Edits to a minibinder against a DUF433 protein

The target is a DUF433 domain-containing protein from Halobacteriales.

Target sequence: MAQRTARIVTDEAVMGGEPRIEGHRISVRQVADWVEKGDLSAKTVADRYDLDIADVYRALTYYHEHPGEMAEVRRRRAEREARARKRAAVTPEDFENASSSEIDEPE

Starting binder sequence: SILLRIIRRLERVLIRAGAANLRLDRLFDRLEDVVERDPRNRREIMELIVEIINEVQFIMEPNDEDEDEIEDLFKQLIREARRQ

Computed backbone of the complex, before any changes:
């Protein structure tokens, strides 16, 4: 193939089933955040995350064509992250045990 | 520097694993800046490393392909930062 562009795909085993760029663990939501909330150009996103720029535009197109689905995706992600942030934060001591333990085996 | 090499490898692995967002981008940019401009600032470097680790823990979904490598890189990062 002289030119190949990825599709937007879903798979429940990958990123909780969020729409994503085929072949990457980069979701439509992430691309929309970088470009529209982060004010990054599509080119900057493509370069930073090693994406074909056409796939960045395809993700943005999908985002705007599916506003109901994307609103639900954002709600579920926000709830998941809110629950995660209620857990105790990790500390340097959580990793210090590996450096302080002379006999430690993998956890 | 050794520290910068670990930081850059960690960022690449996190991106591959899908553990990326705007906050992480800013944290990595700031961490690299501090390490380049003031590598003896262990307090700020360690604070940024902890913020990165916590953000990854908050956003990362289960992914056994990369989890062990990311954990190992966190350990390497903390150890190297303490050597500064």
């Amino acid at each position: 193939m002289a030119q190949r562009t990825a599709r937007i795909v879903t798979d429940e085993a990958v990123m909780g089933g969020e729409p994503r760029i085929e072949g990457h663990r980069i979701s439509v939501r992430q691309v929309a955040d970088w470009v529209e909330k982060g004010d990054l150009s599509a080119k900057t996103v493509a370069d930073r995350y090693d994406l074909d720029i056409a796939d960045v535009y395809r993700a943005l197109t999908y985002y705007h064509e599916h506003p109901g689905e994307m609103a639900e995706v954002r709600r579920r992600r926000a709830e998941r992250e809110a629950r995660a942030r209620k857990r105790a934060a990790v500390t340097p001591e959580d990793f210090e045990n590996a450096s302080s333990s002379e006999i430690d085996e993998p956890e | 520097s050794i520290l910068l090499r670990i930081i850059r490898r960690l960022e690449r692995v996190l991106i591959r694993a899908g553990a990326a967002n705007l906050r992480l981008d800013r944290l990595f940019d700031r961490l690299e800046d501090v390490v380049e401009r003031d590598p003896r600032n262990r307090r700020e470097i360690m604070e940024l490393i902890v913020e990165i680790i916590n953000e990854v823990q908050f956003i990362m979904e289960p992914n056994d392909e990369d989890e062990d490598e990311i954990e190992d890189l966190f350990k390497q990062l903390i150890r190297e930062a303490r050597r500064q």

Every structure and every effect on binding described here comes from computation, and none has been measured.

The first mutant changes the binder by Asp29His, Val50Lys and Glu71Lys, and is computed to be strongly unfavorable relative to the starting design, which serves as the template until bettered. In the template, Asp29 forms a salt bridge with target Arg48 and Val50 rests on target Pro92. The mutant cannot be placed reliably, so its contacts are unknown, but lysine may be a poor partner for proline's nonpolar ring.

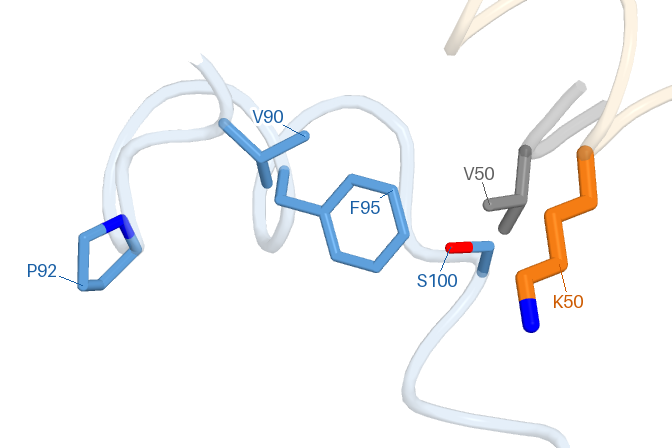
Val50Lys near target Val90, Pro92 and Phe95, with the old side chain gray, the new one orange and target residues blue. The close-ups each come from a single predicted structure, whose polar contacts are dashed; the description keeps to bonds found in a majority of the models.

Leu22Pro, Asn54Asp and Arg82Glu together are computed to be very unfavorable, leaving no dependable binding geometry. Leu22 normally lies against target Trp34, Lys37 and Gly38, and Asn54 hydrogen-bonds to the backbone of target Val90. Proline could distort the binder's second helix, and aspartate lacks asparagine's side-chain hydrogen-bond donor.

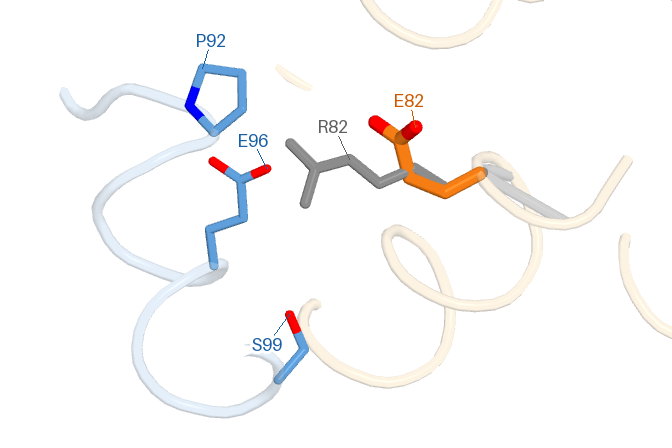
Arg82Glu, overlaid on the template's pose, near target Pro92, Glu96 and Ser99.

Combining Ala17Phe, Asn21Gly and Val50Glu is computed to be highly unfavorable, and the complex is uncertain. Ala17 and Asn21 only graze the target in the template, so putting a charge at position 50, against target Pro92, is a plausible but unisolated cause.

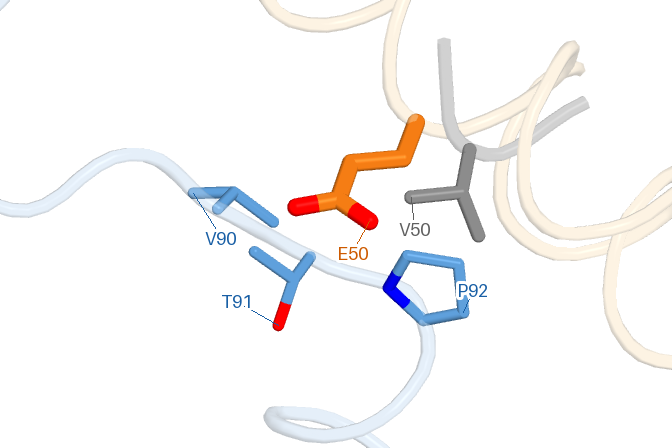
Val50Glu beside target Val90, Thr91 and Pro92.

The mutant with Ile15Leu, Asp29Phe and Phe74His is computed to be unfavorable. Leu15 keeps the packing against target Tyr49, and position 74 has no persistent contact either way. Phe29 gives up the salt bridge to target Arg48, and binder Glu11 loses its own, while binder Asp25 and Ala20 stop packing against target Arg48 and Trp34, respectively. The cost may reflect this wider loosening.

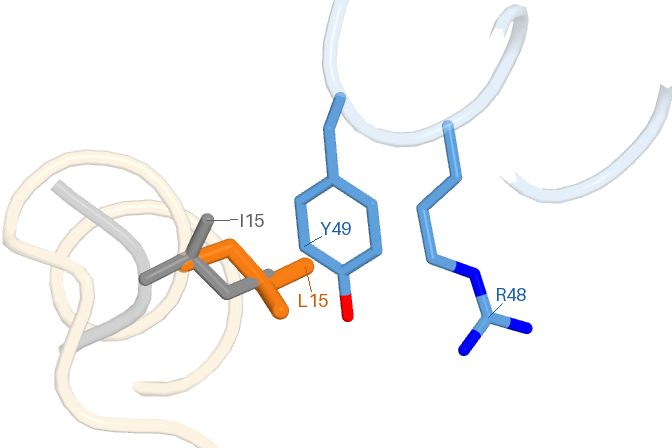
Ile15Leu with target Arg48 and Tyr49.

Glu11Lys, Asp29Met and Phe74Trp are computed to be about neutral and are not kept. Glu11 and Asp29 both paired with target Arg48, and none of the new side chains engages the target steadily. These salt bridges therefore look dispensable, unless something unseen compensates.

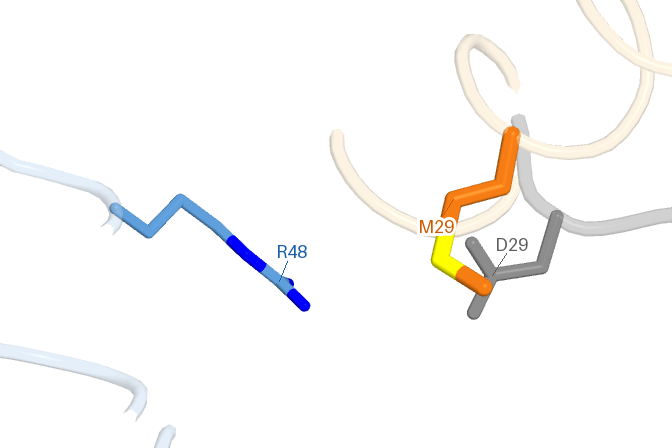
Asp29Met with target Arg48.

The set Ala17Val, Glu61Arg and Arg82Val is computed to be strongly unfavorable. Positions 17 and 82 remain marginal contacts. Arg61 still reaches target Met15, but it loses glutamate's salt bridge to target Arg77 and hydrogen bond to the target Gly16 backbone, and brings positive charge close to target Arg80. Repulsion from this basic patch probably contributes.

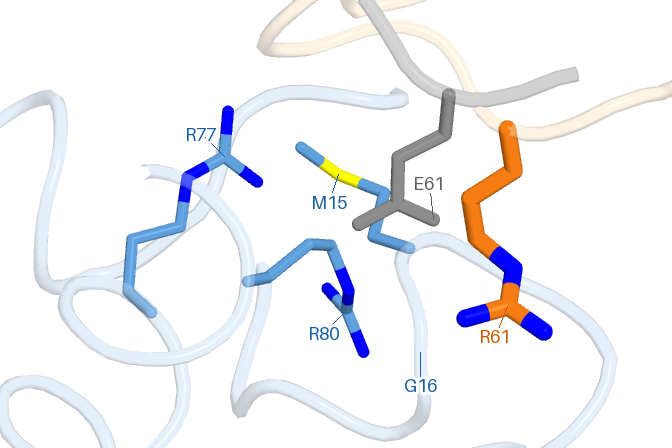
Glu61Arg among target Met15, Gly16, Arg77 and Arg80.

With Leu22Ala, Val50Ala and Glu65Asp, the computed effect is very unfavorable, and no trustworthy placement emerges. All three side chains shrink. The alanines presumably offer less packing surface to target Trp34 and Pro92, and aspartate may fall short of target Arg25, the salt-bridge partner of Glu65.

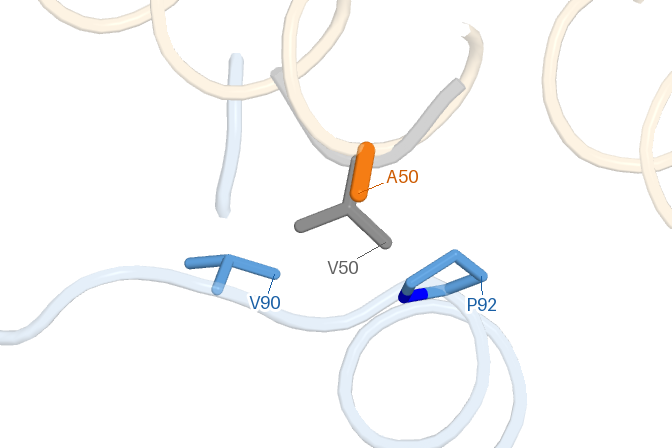
Val50Ala next to target Val90 and Pro92.

A mutant carrying Glu11Met, Ala17Lys and Arg82Asp is computed to be highly unfavorable. Met11 loses the bridge to target Arg48, a loss tolerated earlier. Lys17 brushes target Arg25, Asp82 drops arginine's slight contact with target Glu96 and Ser99, and binder Glu61 lets go of target Met15 and Gly16. Mismatched charges may matter, though the contacts do not clearly explain so large a penalty.

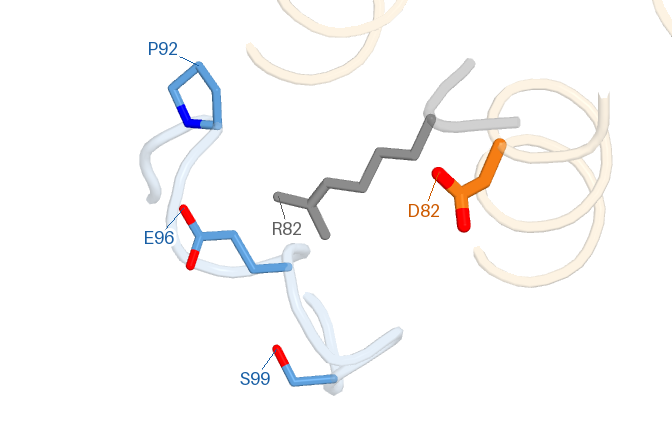
Arg82Asp with target Pro92, Glu96 and Ser99.

Leu22Ala, Glu61Leu and Arg79Thr are computed to be strongly unfavorable, with the binder's position left unresolved. Arg79 has no lasting contact to lose. The likelier costs are trimming Leu22 beside target Trp34 and removing the acid that pairs with target Arg77.

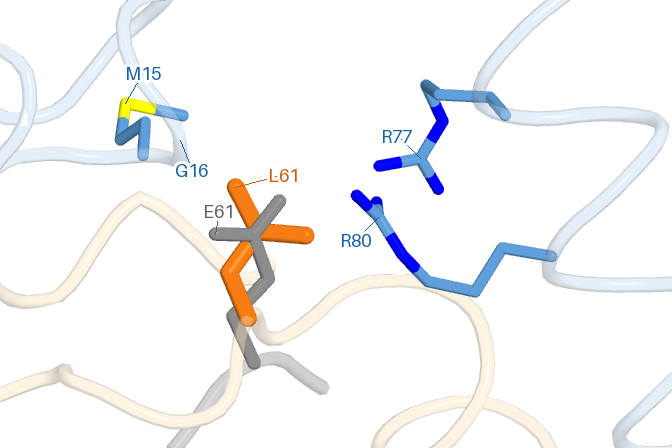
Glu61Leu near target Met15, Gly16, Arg77 and Arg80.

Introducing Arg16Glu, Glu55Leu and Asn63Gln is computed to be very unfavorable. In the template, Glu55 pairs with target Arg85, while Asn63 hydrogen-bonds to target Arg25, which Arg16 only skims. Leucine cannot form the salt bridge and glutamine may misplace its amide, but the mutant complex is too uncertain to tell.

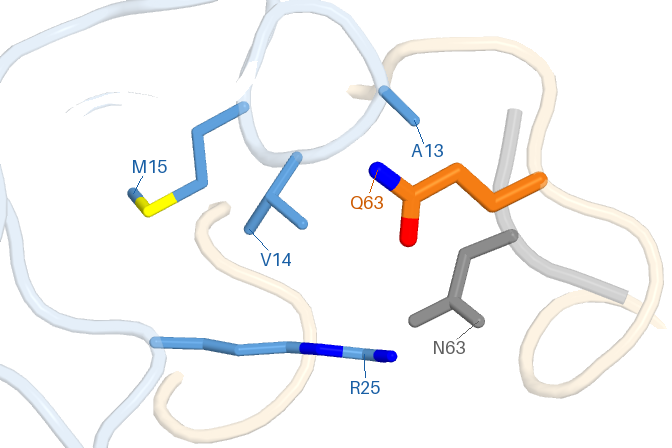
Asn63Gln with target Val14, Met15 and Arg25.

The combination of Asn21Leu, Gln57Arg and Met60Asp is computed to be highly unfavorable and yields no reliable arrangement. Asn21 and Met60 are peripheral in the template, whereas the Gln57 backbone hydrogen-bonds to target Arg87. An arginine there might be repelled by the target's own arginines.

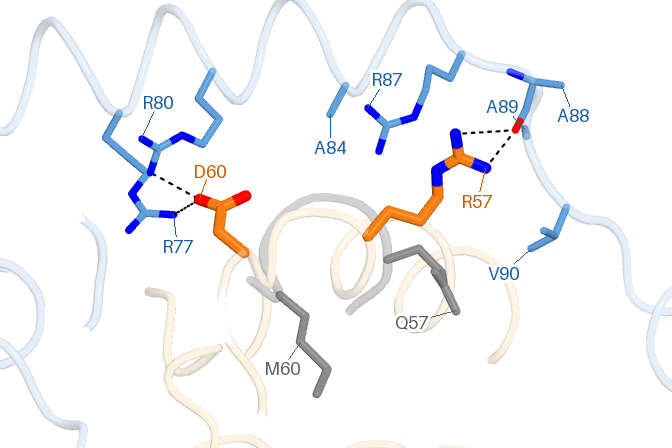
Gln57Arg and Met60Asp near target Arg77, Arg80, Ala84 and Arg87.

For Ala17Pro, Ala20Met and Ile53Pro, the computed result is strongly unfavorable, and the new contacts cannot be assigned. Ala20 originally sits against target Trp34 and Ile53 against target Phe95. Both prolines fall in binder helices, where they remove a backbone hydrogen-bond donor, so the fold itself may suffer.

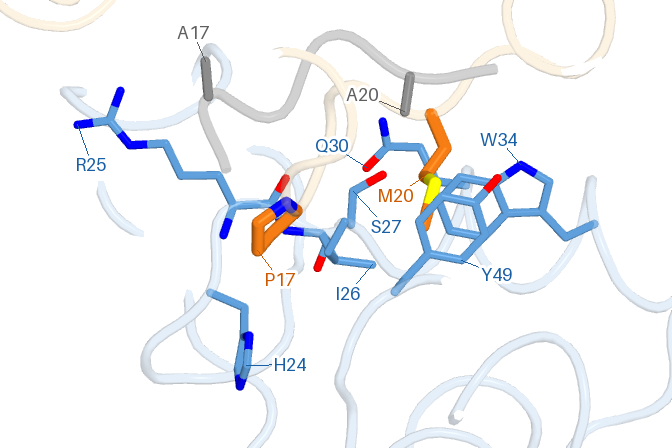
Ala20Met and Ala17Pro, overlaid on the template's pose, near target Arg25, Gln30, Trp34 and Tyr49.

Ala20Ile, Ile53Val and Glu61Arg are computed to be very unfavorable, without a credible docked structure. This repeats the charge reversal facing target Arg77 and Arg80. Added bulk by target Trp34 and a shorter reach toward target Phe95 could also contribute.

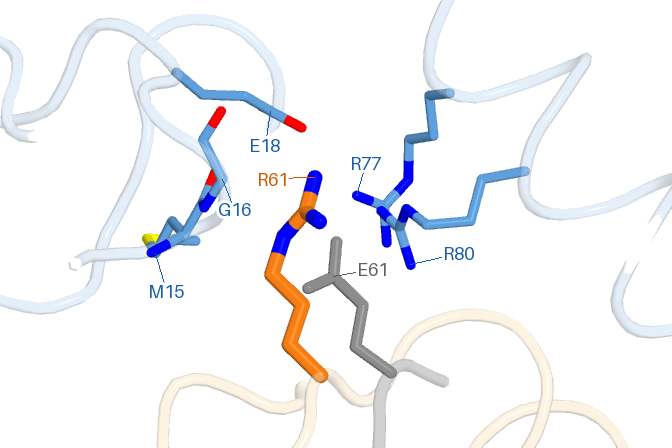
Glu61Arg with target Met15, Glu18, Arg77 and Arg80.

The mutant bearing Ala20Pro, Asp25Asn and Ile78Leu is computed to be unfavorable. Pro20 keeps the backbone hydrogen bond to target Gln30 but shifts its packing from target Trp34 to Tyr49. Asn25 retains the hydrogen bond to that tyrosine and loses the salt bridge to target Arg48, while Leu78 still meets target Phe95. Binder Glu61 also detaches from target Met15 and Gly16, so no single cause stands out.

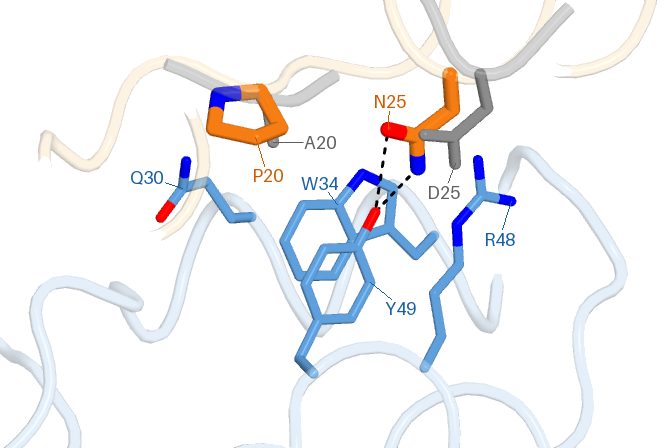
Asp25Asn and Ala20Pro among target Gln30, Trp34, Arg48 and Tyr49.

Together, Asn54Ile, Glu71Leu and Lys75Tyr are computed to be highly unfavorable, and the binding mode is undetermined. Of the original residues, only Asn54 holds the target consistently, at Ala89 and Val90. Isoleucine cannot supply its hydrogen bond to the target backbone, which may account for part of the loss.

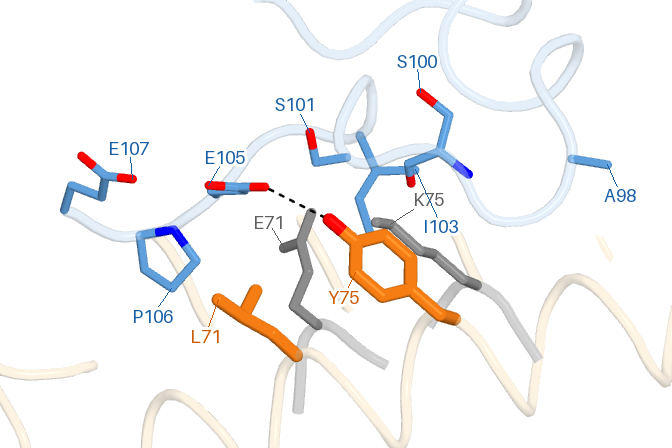
Lys75Tyr and Glu71Leu with target Ala98, Ser100, Ile103 and Glu105.

Asn21Glu, Val50Met and Phe58Tyr are computed to be favorable, and all three enter the template. Where Asn21 only grazed target Trp34, Glu21 forms a salt bridge with target Arg29 and a hydrogen bond with target Gln30, despite lying near target Asp33. Met50 extends valine's contact with target Pro92 to Val90 and Thr91, suggesting that a longer nonpolar chain suits this stretch. Tyr58 packs against target Ala84 and Arg85 as phenylalanine did. Elsewhere, binder Arg23 gains a bridge to target Glu81, and binder Glu61 loses its bond to target Gly16. The gain cannot be assigned to one edit.

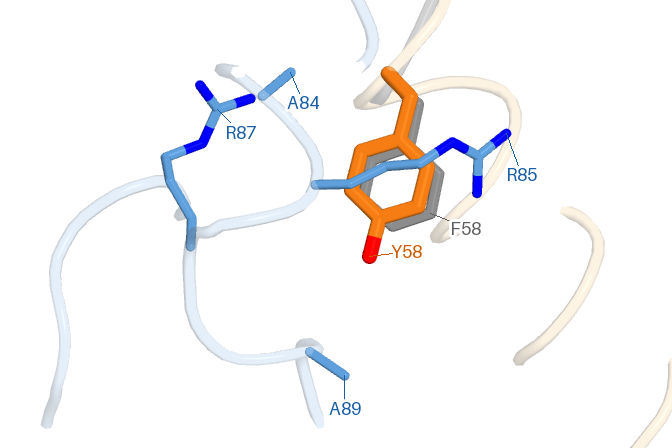
Phe58Tyr beside target Ala84, Arg85, Arg87 and Ala89.

On this template, Asp25Met, Glu65Pro and Lys75Arg are computed to be strongly favorable, and they too are carried forward. Asp25, which by now hydrogen-bonds to target Trp34 and Tyr49, gives way to a methionine packed against the tyrosine. Lys75 rested on target Phe95, and Arg75 keeps that contact, bonds to the same residue's backbone and reaches target Ala98 and Ser99. Position 65 has no stable contact before or after, though proline may stiffen its loop. Binder Glu21 adds a bridge to target Arg77, and binder Ala20 trades packing for a backbone hydrogen bond to target Trp34. Any of these changes could contribute.

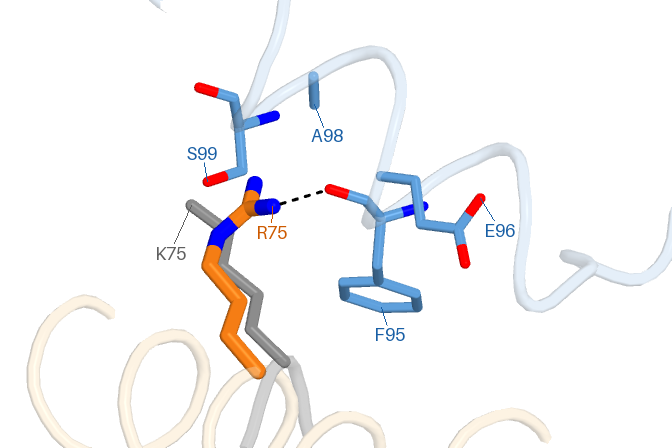
Lys75Arg with target Phe95, Glu96, Ala98 and Ser99.

Glu32Lys, Glu44Arg and Ile59Val are computed to be roughly neutral, so the template stands. Lys32 comes near the like-charged target Arg48, position 44 stays out of the interface, and the backbone hydrogen bond at position 59 moves from target Arg80 to Arg77. These changes appear to be minor or to cancel.

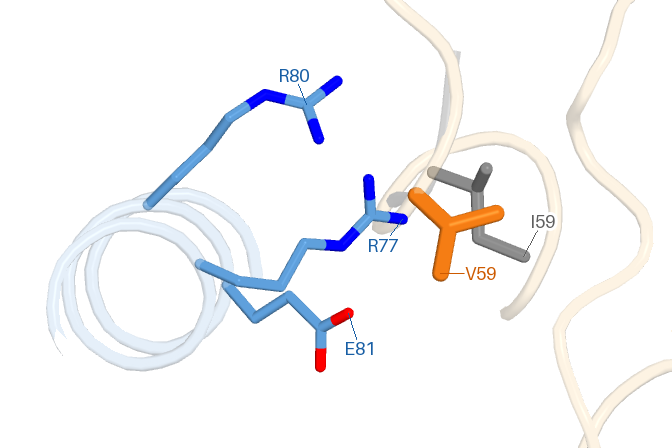
Ile59Val near target Arg77, Arg80 and Glu81.

The best design overall carries Asn21Glu, Asp25Met, Val50Met, Phe58Tyr, Glu65Pro and Lys75Arg. It is computed to be far more favorable than the start, with a confidently predicted interface.

Final binder sequence: SILLRIIRRLERVLIRAGAAELRLMRLFDRLEDVVERDPRNRREIMELIMEIINEVQYIMEPNDPDEDEIEDLFRQLIREARRQ

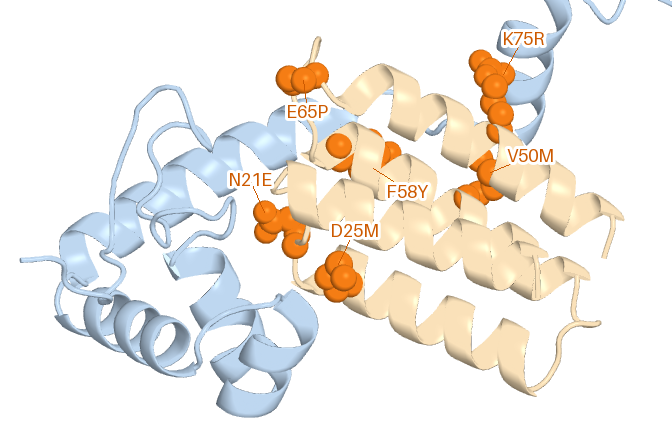
The whole final complex, with the target pale blue, the binder pale orange and the side chains that differ from the start as orange spheres.

The predictions favor a binder that covers two largely nonpolar areas, although no edit is tested alone. At one, binder Leu22 lies against target Trp34, with Ile15 and Met25 on target Tyr49. At the other, binder Met50 spans target Val90 to Pro92, while Ile53, Phe74, Arg75 and Ile78 gather around target Phe95. Hydrogen-bond donors at binder positions 54 and 75 secure the target backbone there, and an aromatic ring at 58 covers target Ala84 and Arg85. Acids at binder positions 21, 55 and 61 suit the target's arginines, and binder Arg82 pairs with target Glu96, whereas the bridges from positions 11 and 29 to target Arg48 seem optional.

The predictions argue against proline at binder positions 17, 22 and 53, alanine at 22 or 50, charge at 50, and replacing Asn54, Glu61 or Arg82. Every mutant altering Ala17 or Ala20 is also computed to be unfavorable, so small side chains remain the safer choice there.